Interviewer: The target is a STAS sulfate transporter/antisigma-factor antagonist from Leptonema illini: MTDLFSVEIQNIAQRPVLRMAGELTAEGESRLTAAFESLIQASPEQVVFDFSEVKYINSGGISILLNLISRSRFEGKKILFAGLTRHLRKVVEIVGMDEFVQIVDRLD

The starting nanobody, numbered sequentially, is: QVQLVESGGGLVQAGGSLRLSCAVSGRTSDTAIMGWFRQAPGKEREFVATILWSTGIALYADSVKGRFTISRDTAKNMVFLQMNSLKIEDTALYYCAVALDDGPVGGGLGGFFQYWGQGTQVTVSS

Backbone model:
């Protein structure tokens, strides 16, 4: 069985990472929210959203991200978005999400 | 189908205030994202503010933070932009736009906001 959206929790370079894949839409809300809530239970200093395998995002997907980011109450520079394509980066910027997160090119 | 009608533009002196309204008709969704954009003469269209329909979470361009406030009225299907402490550089054609969750379609910057109004002119004089 193949889902349109998947998410895994990983630790990369001692940072907790939500590794997402597929199409991030409203259908992914429960899956992404559950992964995020599991990840933040350890009260991490940073949380990384890895978009490198995300093929598509719409307003439903953006709404999920904004809800999670606002609920975290992290200082605005402690949420990182990594692996954005040029097109997805423009979407993040056009909706103003870069006010809440730091955009990085990739994880090391 | 969604239609957007902006109103409230006009001529205002620098330091003044203006409130833009956007009436949204047709289908909306809990995950809709509403926004205000502007285009000044000789410049590209730029982001001003967005608001999540369901929660009211708002984001702003740096150039308008502290001066502009986006809000929405879910019962009346309206979005507003309160503009205070207006500057000459705020002169532009202001557009209301909405991004709906119409299912997975090919993405791209130009396709994220599917519906746009025709714009309302704001002119700030010294």
């Amino acid at each position: 069985m193949t889902d349109l959206f998947s998410v895994e929790i990983q630790n990369i370079a001692q940072r907790p990472v939500l590794r997402m894949a597929g199409e991030l839409t409203a259908e992914g809300e429960s899956r992404l929210t559950a992964a995020f809530e599991s990840l933040i239970q350890a009260s991490p200093e940073q949380v990384v959203f890895d978009f490198s395998e995300v093929k598509y995002i719409n307003s439903g997907g953006i709404s999920i991200l904004l809800n999670l980011i606002s609920r975290s109450r992290f200082e605005g520079k402690k949420i990182l978005f990594a692996g954005l394509t040029r097109h997805l980066r423009k979407v993040v910027e056009i909706v103003g999400m870069d006010e809440f997160v730091q955009i990085v090119d990739r994880l090391d | 189908q969604v239609q957007l009608v902006e109103s409230g533009g006009g001529l205002v002196q620098a330091g003044g205030s203006l409130r833009l309204s956007c009436a949204v008709s047709g289908r909306t969704s809990d995950t809709a994202i509403m926004g205000w954009f502007r285009q000044a003469p000789g410049k590209e269209r730029e982001f001003v503010a967005t608001i999540l329909w369901s929660t009211g979470i708002a984001l702003y361009a740096d150039s308008v933070k502290g001066r502009f406030t986006i809000s929405r009225d879910t019962a009346k299907n309206m979005v507003f932009l309160q503009m205070n402490s207006l500057k000459i550089e705020d002169t532009a054609l202001y557009y209301c736009a909405v991004a709906l969750d119409d299912g997975p379609v090919g993405g791209g910057l130009g396709g994220f906001f599917q519906y746009w109004g025709q714009g309302t002119q704001v002119t700030v004089s010294s």

Where is the site?

Designer: It is mostly helical, spanning target Ser59 to Arg73 and His87 to Phe100, beside a loop from Tyr56 to Asn58. Every structure and every verdict on binding here is computed, not measured. The starting binder has no dependable placement.

Interviewer: The first step swaps binder Ile57 to Val, Gly103 to Ser and Gly106 to Asn. What happens?

Designer: It ranks better and becomes the running best. A pose emerges, with Ser103 in CDR3 hydrogen bonding to target Ser59, Asn106 grazing target His87, and Val57 in CDR2 brushing target Leu66, Asn67 and Ser70. Replacing two glycines may steady CDR3, though no swap is isolated.

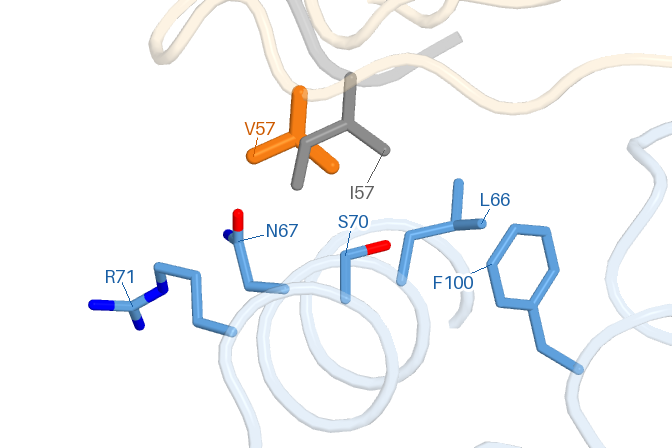
Binder Ile57 to Val near target Leu66, Asn67 and Ser70, with the old side chain gray, the new orange and the target blue. These views use one predicted model apiece and draw its polar contacts as dashes; the description keeps to bonds found in a majority of the models.

Interviewer: What about Leu59 to Tyr, Leu100 to Ile and Val105 to Ile?

Designer: That ranks worse, with no reliable pose. Binder Leu59 in CDR2 was against target Leu66, Met97 and Phe100, and Val105 in CDR3 nestled among target Ile57, Ile62, His87, Leu88 and Val91. Larger replacements may crowd both spots.

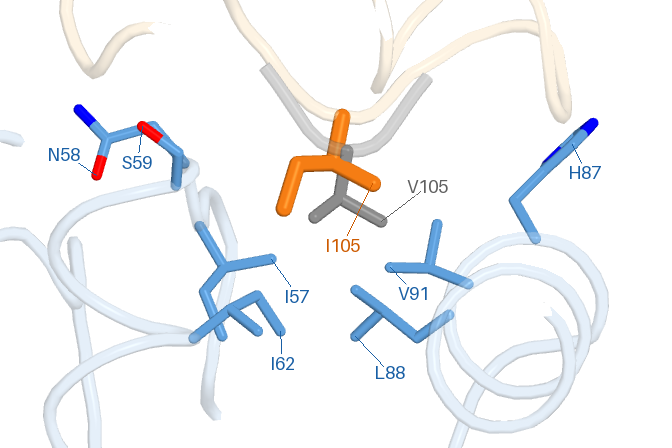
Binder Val105 to Ile beside target Ile57, Ile62 and Val91.

Interviewer: Asp102 to Tyr with Phe112 to Met?

Designer: By the model, binding is less likely, and the placement becomes uncertain. Binder Phe112 in CDR3 covered target Ser59, Ile62, Val91 and Val95, while Asp102 made only glancing contact. Flexible methionine may replace that flat ring poorly.

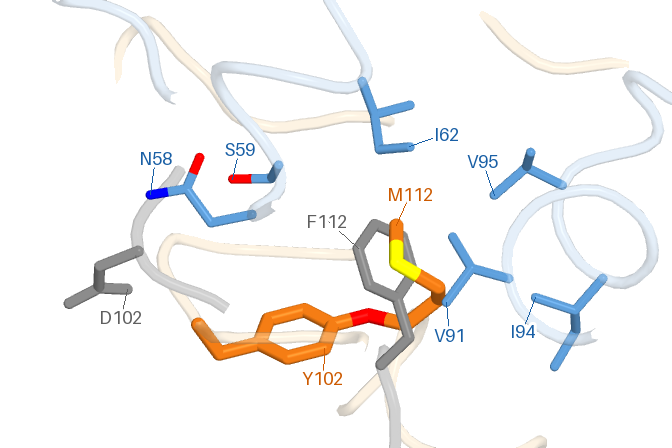
Binder Phe112 to Met and Asp102 to Tyr near target Ser59, Ile62 and Val95.

Interviewer: And Leu59 to Ile with Pro104 to Leu?

Designer: This ranks worse and loses the pose. Isoleucine branches nearer the backbone than leucine, perhaps fitting target Leu66 and Phe100 less well. The binder also gives up a rigid proline that rested against target Tyr56.

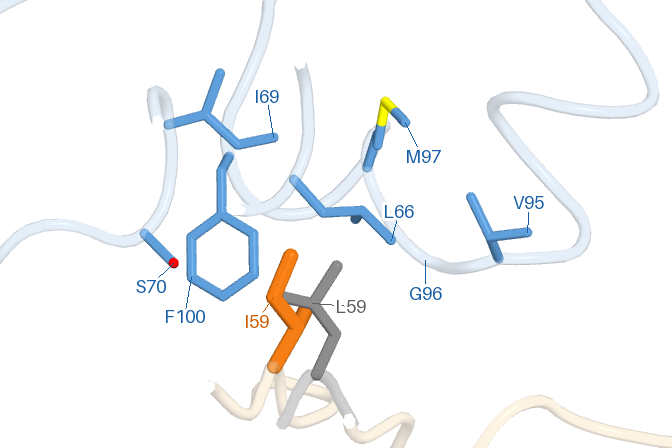
Binder Leu59 to Ile near target Leu66, Met97 and Phe100.

Interviewer: Leu59 to Gly, Ser103 to Thr and Phe112 to Tyr?

Designer: It ranks far worse, with no trustworthy pose. Glycine removes the side chain that met target Leu66, threonine adds a branch beside target Ser59, and tyrosine brings a hydroxyl to a largely nonpolar patch. Any could be responsible.

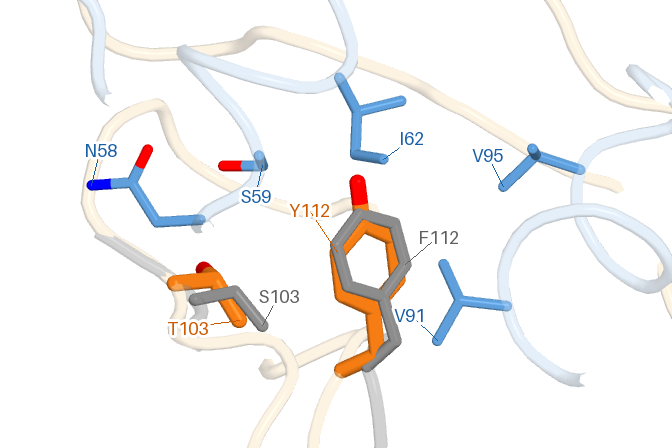
Binder Phe112 to Tyr and Ser103 to Thr near target Ser59, Ile62 and Val91.

Interviewer: How do Leu59 to Met and Val105 to Thr fare?

Designer: They rank far better, giving a new running best. Met59 keeps target Leu66 and Phe100 and trades Met97 for Gly96, perhaps helped by its unbranched chain. Thr105 is shaped like valine and keeps most of its neighbours, but its hydroxyl now bonds to the backbone of target Ile57. Binder Tyr60 and Lys65 also reach target Glu99.

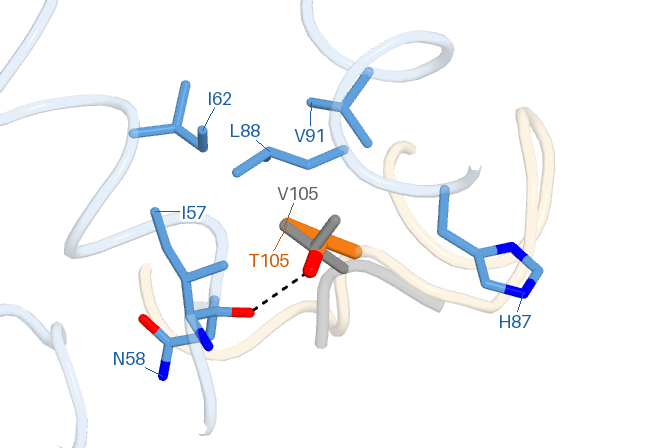
Binder Val105 to Thr beside target Ile57, Asn58 and Ile62.

Interviewer: Ala32 to Leu, Ser103 to Leu and Gly108 to Arg?

Designer: Predicted binding becomes far less likely, and no clear pose remains. Binder Ser103 was hydrogen bonded to target Ser59, Gly108 skimmed target Ile94, and Ala32 had no steady partner. All three grow, possibly distorting their loops.

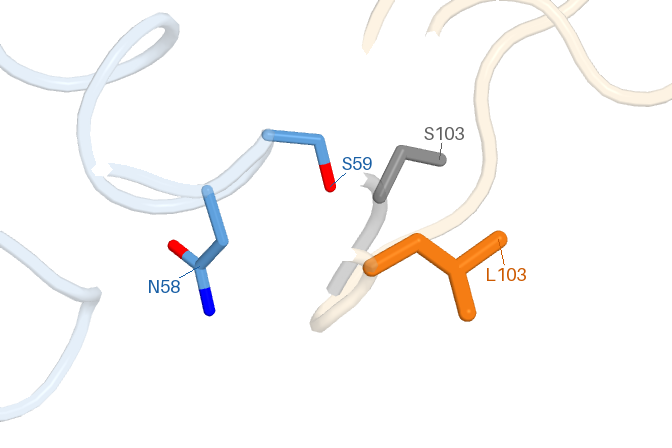
Binder Ser103 to Leu beside target Asn58 and Ser59.

Interviewer: What of Ala99 to Arg, Asp101 to Pro and Asp102 to Pro?

Designer: The design ranks far worse and cannot be placed reliably. The backbones of binder Asp101 and Asp102 bonded to target Gly60 and Ser59, respectively. Consecutive prolines may overconstrain this stretch, or arginine may not fit where alanine just reached target Ser59.

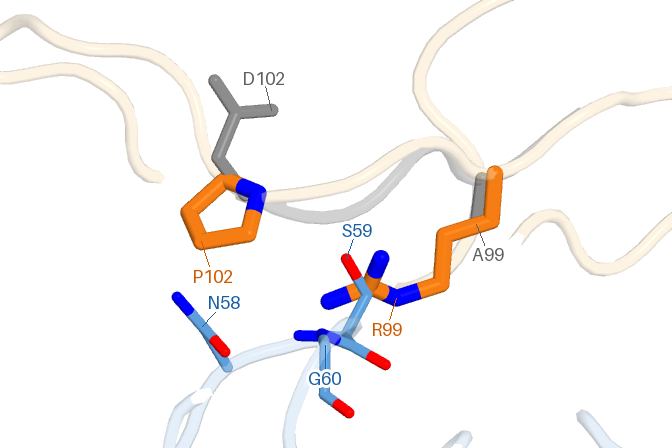
Binder Ala99 to Arg and Asp102 to Pro, laid onto the earlier pose near target Ser59 and Gly60.

Interviewer: Thr50 to Ile, Ser103 to Lys and Phe112 to Trp?

Designer: That ranks far worse, leaving the pose unresolved. Binder Thr50 in CDR2 hydrogen bonded to the backbone of target Val95, which isoleucine's side chain cannot do. Lysine and tryptophan may also be too big beside target Ser59.

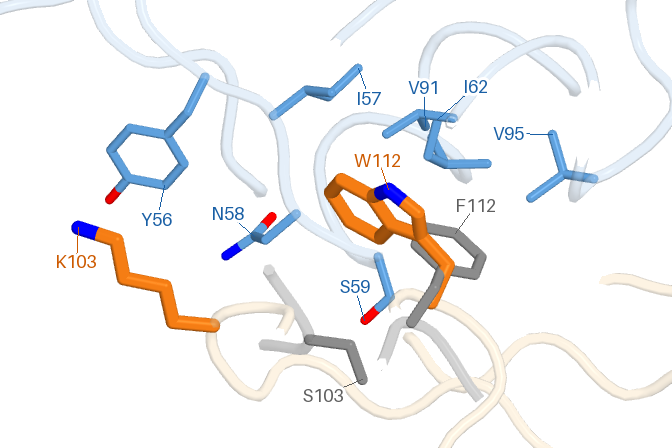
Binder Phe112 to Trp and Ser103 to Lys near target Ser59, Ile62 and Val95.

Interviewer: And Thr50 to Ile with Ser103 to His?

Designer: It ranks far worse, though a pose survives. Ile50 loses the bond to target Val95 and leans on target Leu66 instead, while His103 loses target Ser59 and finds no stable partner. Small hydroxyl side chains seem to suit these positions.

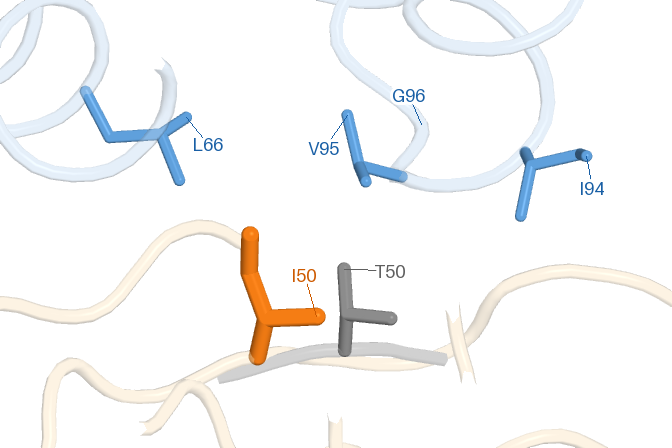
Binder Thr50 to Ile near target Leu66 and Val95.

Interviewer: Thr31 to Val with Met59 to Arg?

Designer: The model finds it far less likely to bind and offers no firm placement. Binder Thr31 in CDR1 had a backbone hydrogen bond to target Ser63. Arginine puts a charge where methionine met target Leu66 and Phe100, a plausible mismatch.

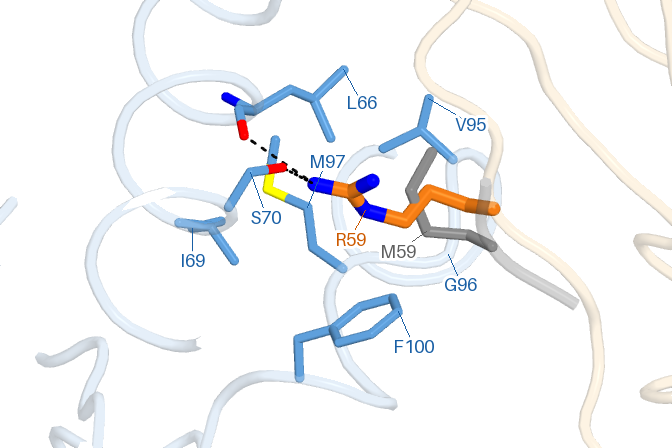
Binder Met59 to Arg near target Leu66, Gly96 and Phe100.

Interviewer: Ile33 to Asp, Thr55 to Ala and Leu100 to Ile?

Designer: This ranks far worse, without a credible pose. Binder Ile33 in CDR1 lay against target Ile62, where burying a charge is probably costly. Thr55 only grazed target Asn67, while Leu100 bonded through backbone to target Ser59.

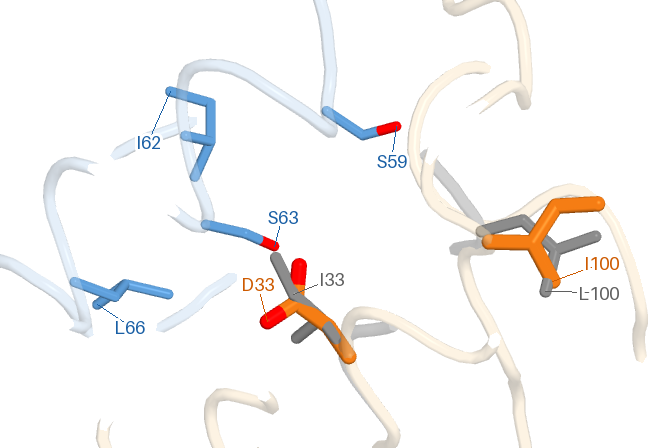
Binder Ile33 to Asp and Leu100 to Ile, laid onto the earlier pose near target Ser59 and Ile62.

Interviewer: Thr31 to His, Leu100 to Trp and Thr105 to Lys?

Designer: It ranks worse. Trp100 keeps the bond to target Ser59, and His31 trades target Ser63 for Ala26, Ser59 and Gly60. Lys105 forms a salt bridge with target Glu23 but leaves threonine's niche by target Ile57 and Val91, which may cost more than it gains.

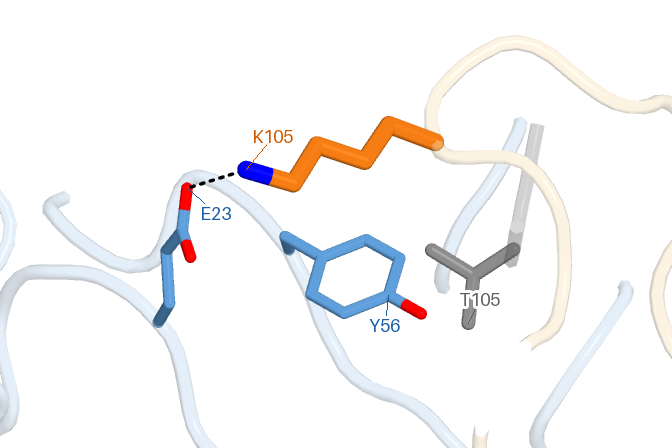
Binder Thr105 to Lys near target Glu23 and Tyr56, with the old binder laid onto the new pose.

Interviewer: Thr50 to Ser, Leu100 to Gly and Asp101 to Pro?

Designer: These rank better and make the new running best. Ser50 retains the bond to target Val95. Gly100 now only brushes target Ser59, while Pro101 bonds to it through backbone, replacing aspartate's bond to target Gly60. The contacts don't explain the gain, but proline at 101 is tolerated in this company.

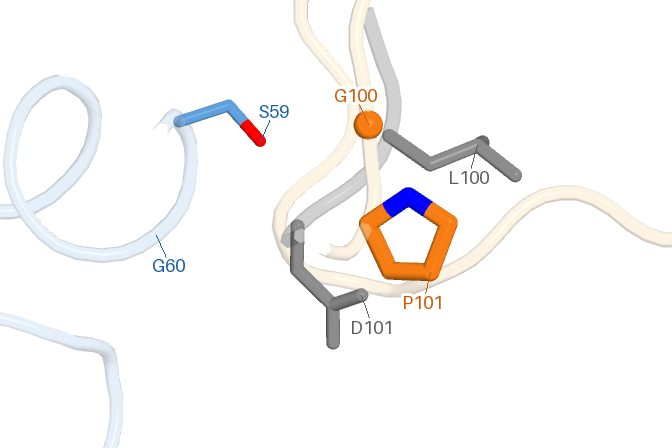
Binder Asp101 to Pro and Leu100 to Gly beside target Ser59 and Gly60.

Interviewer: Ile33 to Thr, Leu52 to Phe and Leu109 to Ile?

Designer: The result ranks far worse, and the pose is lost. Binder Ile33 touched target Ile62 and Leu66, Leu52 lay along target Ser63, Leu66 and Asn67, and Leu109 met target Ile94. Changing their polarity or shape may spoil a close fit.

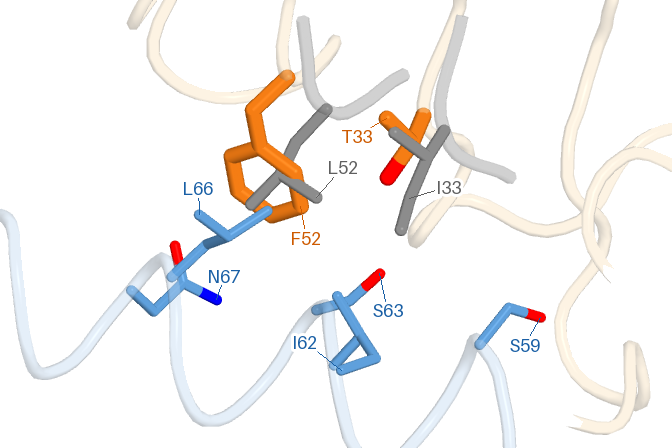
Binder Leu52 to Phe and Ile33 to Thr near target Ile62, Leu66 and Asn67.

Interviewer: Thr31 to Ile with Thr105 to Val?

Designer: It ranks about level, so the running best stays. Ile31 loses target Gly60 and Ser63, while Val105 fills the same niche as threonine and bonds backbone to backbone with target Ile57. Shape may matter more there than the hydroxyl, hinting that Met59 contributed to the earlier jump.

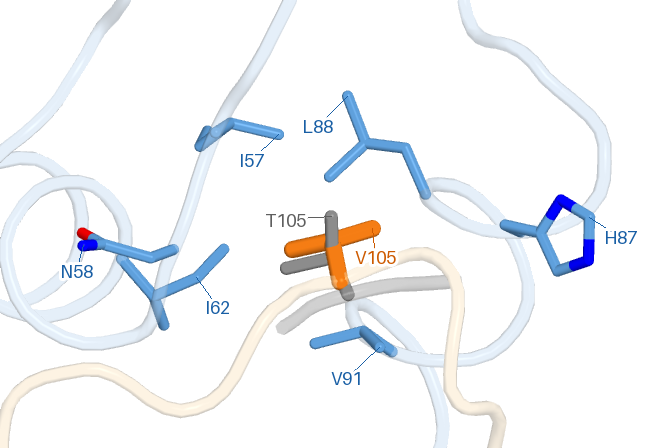
Binder Thr105 to Val beside target Ile57, Ile62 and Val91.

Interviewer: Pro101 to Ile with Gly110 to Asn?

Designer: That ranks better and becomes the running best. Ile101 keeps the bond to target Ser59, rests against target Ala26 and Gly60, and restores the backbone bond to Gly60, plausibly because it has the amide hydrogen proline lacks. Binder Gly100 and Asp102 also bond to target Ser59. Position 110 has no steady contact before or after, though it could help indirectly.

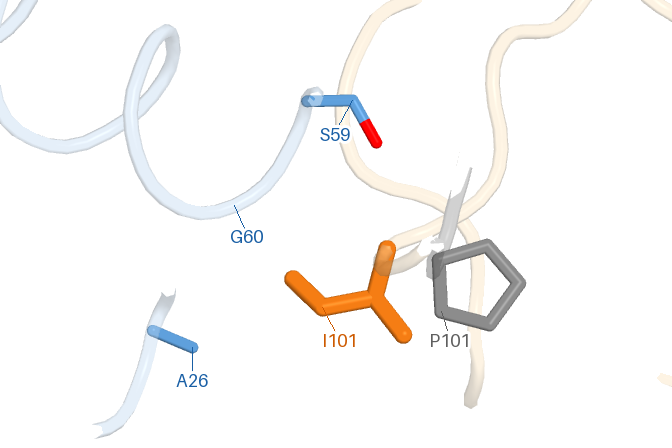
Binder Pro101 to Ile beside target Ala26, Ser59 and Gly60.

Interviewer: Which design is best overall?

Designer: That one, which has a confident predicted interface and ranks far better than the start: QVQLVESGGGLVQAGGSLRLSCAVSGRTSDTAIMGWFRQAPGKEREFVASILWSTGVAMYADSVKGRFTISRDTAKNMVFLQMNSLKIEDTALYYCAVAGIDSPTNGGLNGFFQYWGQGTQVTVSS

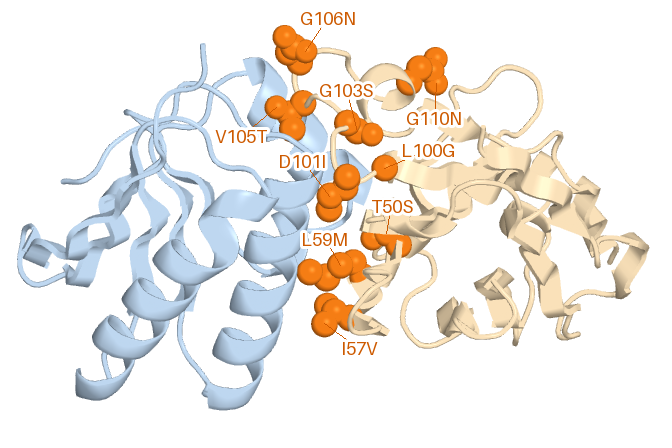
The final complex, target pale blue and binder pale orange, with side chains that differ from the start as orange spheres.

Interviewer: What does this target want from a binder?

Designer: The predictions favor a CDR3 whose residues 100 to 103 hydrogen bond through backbone around target Ser59 and Gly60, with glycine at 100, isoleucine at 101 and serine at 103. Binder position 105 suits compact threonine or valine, and position 50 a small hydroxyl for the backbone of target Val95.

The rest is mainly nonpolar. Binder Ile33 and Met59 cover target Leu66, Leu52 lies along the same helix, and Phe47, Leu109, Phe112 and Phe113 gather around target Ile94 and Val95. At the edge, binder Lys65 pairs with target Glu99.

The predictions argue against charge at binder 33 or 59, extra bulk at 103 or 105, losing the hydroxyl at 50, and replacing Phe112. Since every step combines swaps, these preferences remain inferences.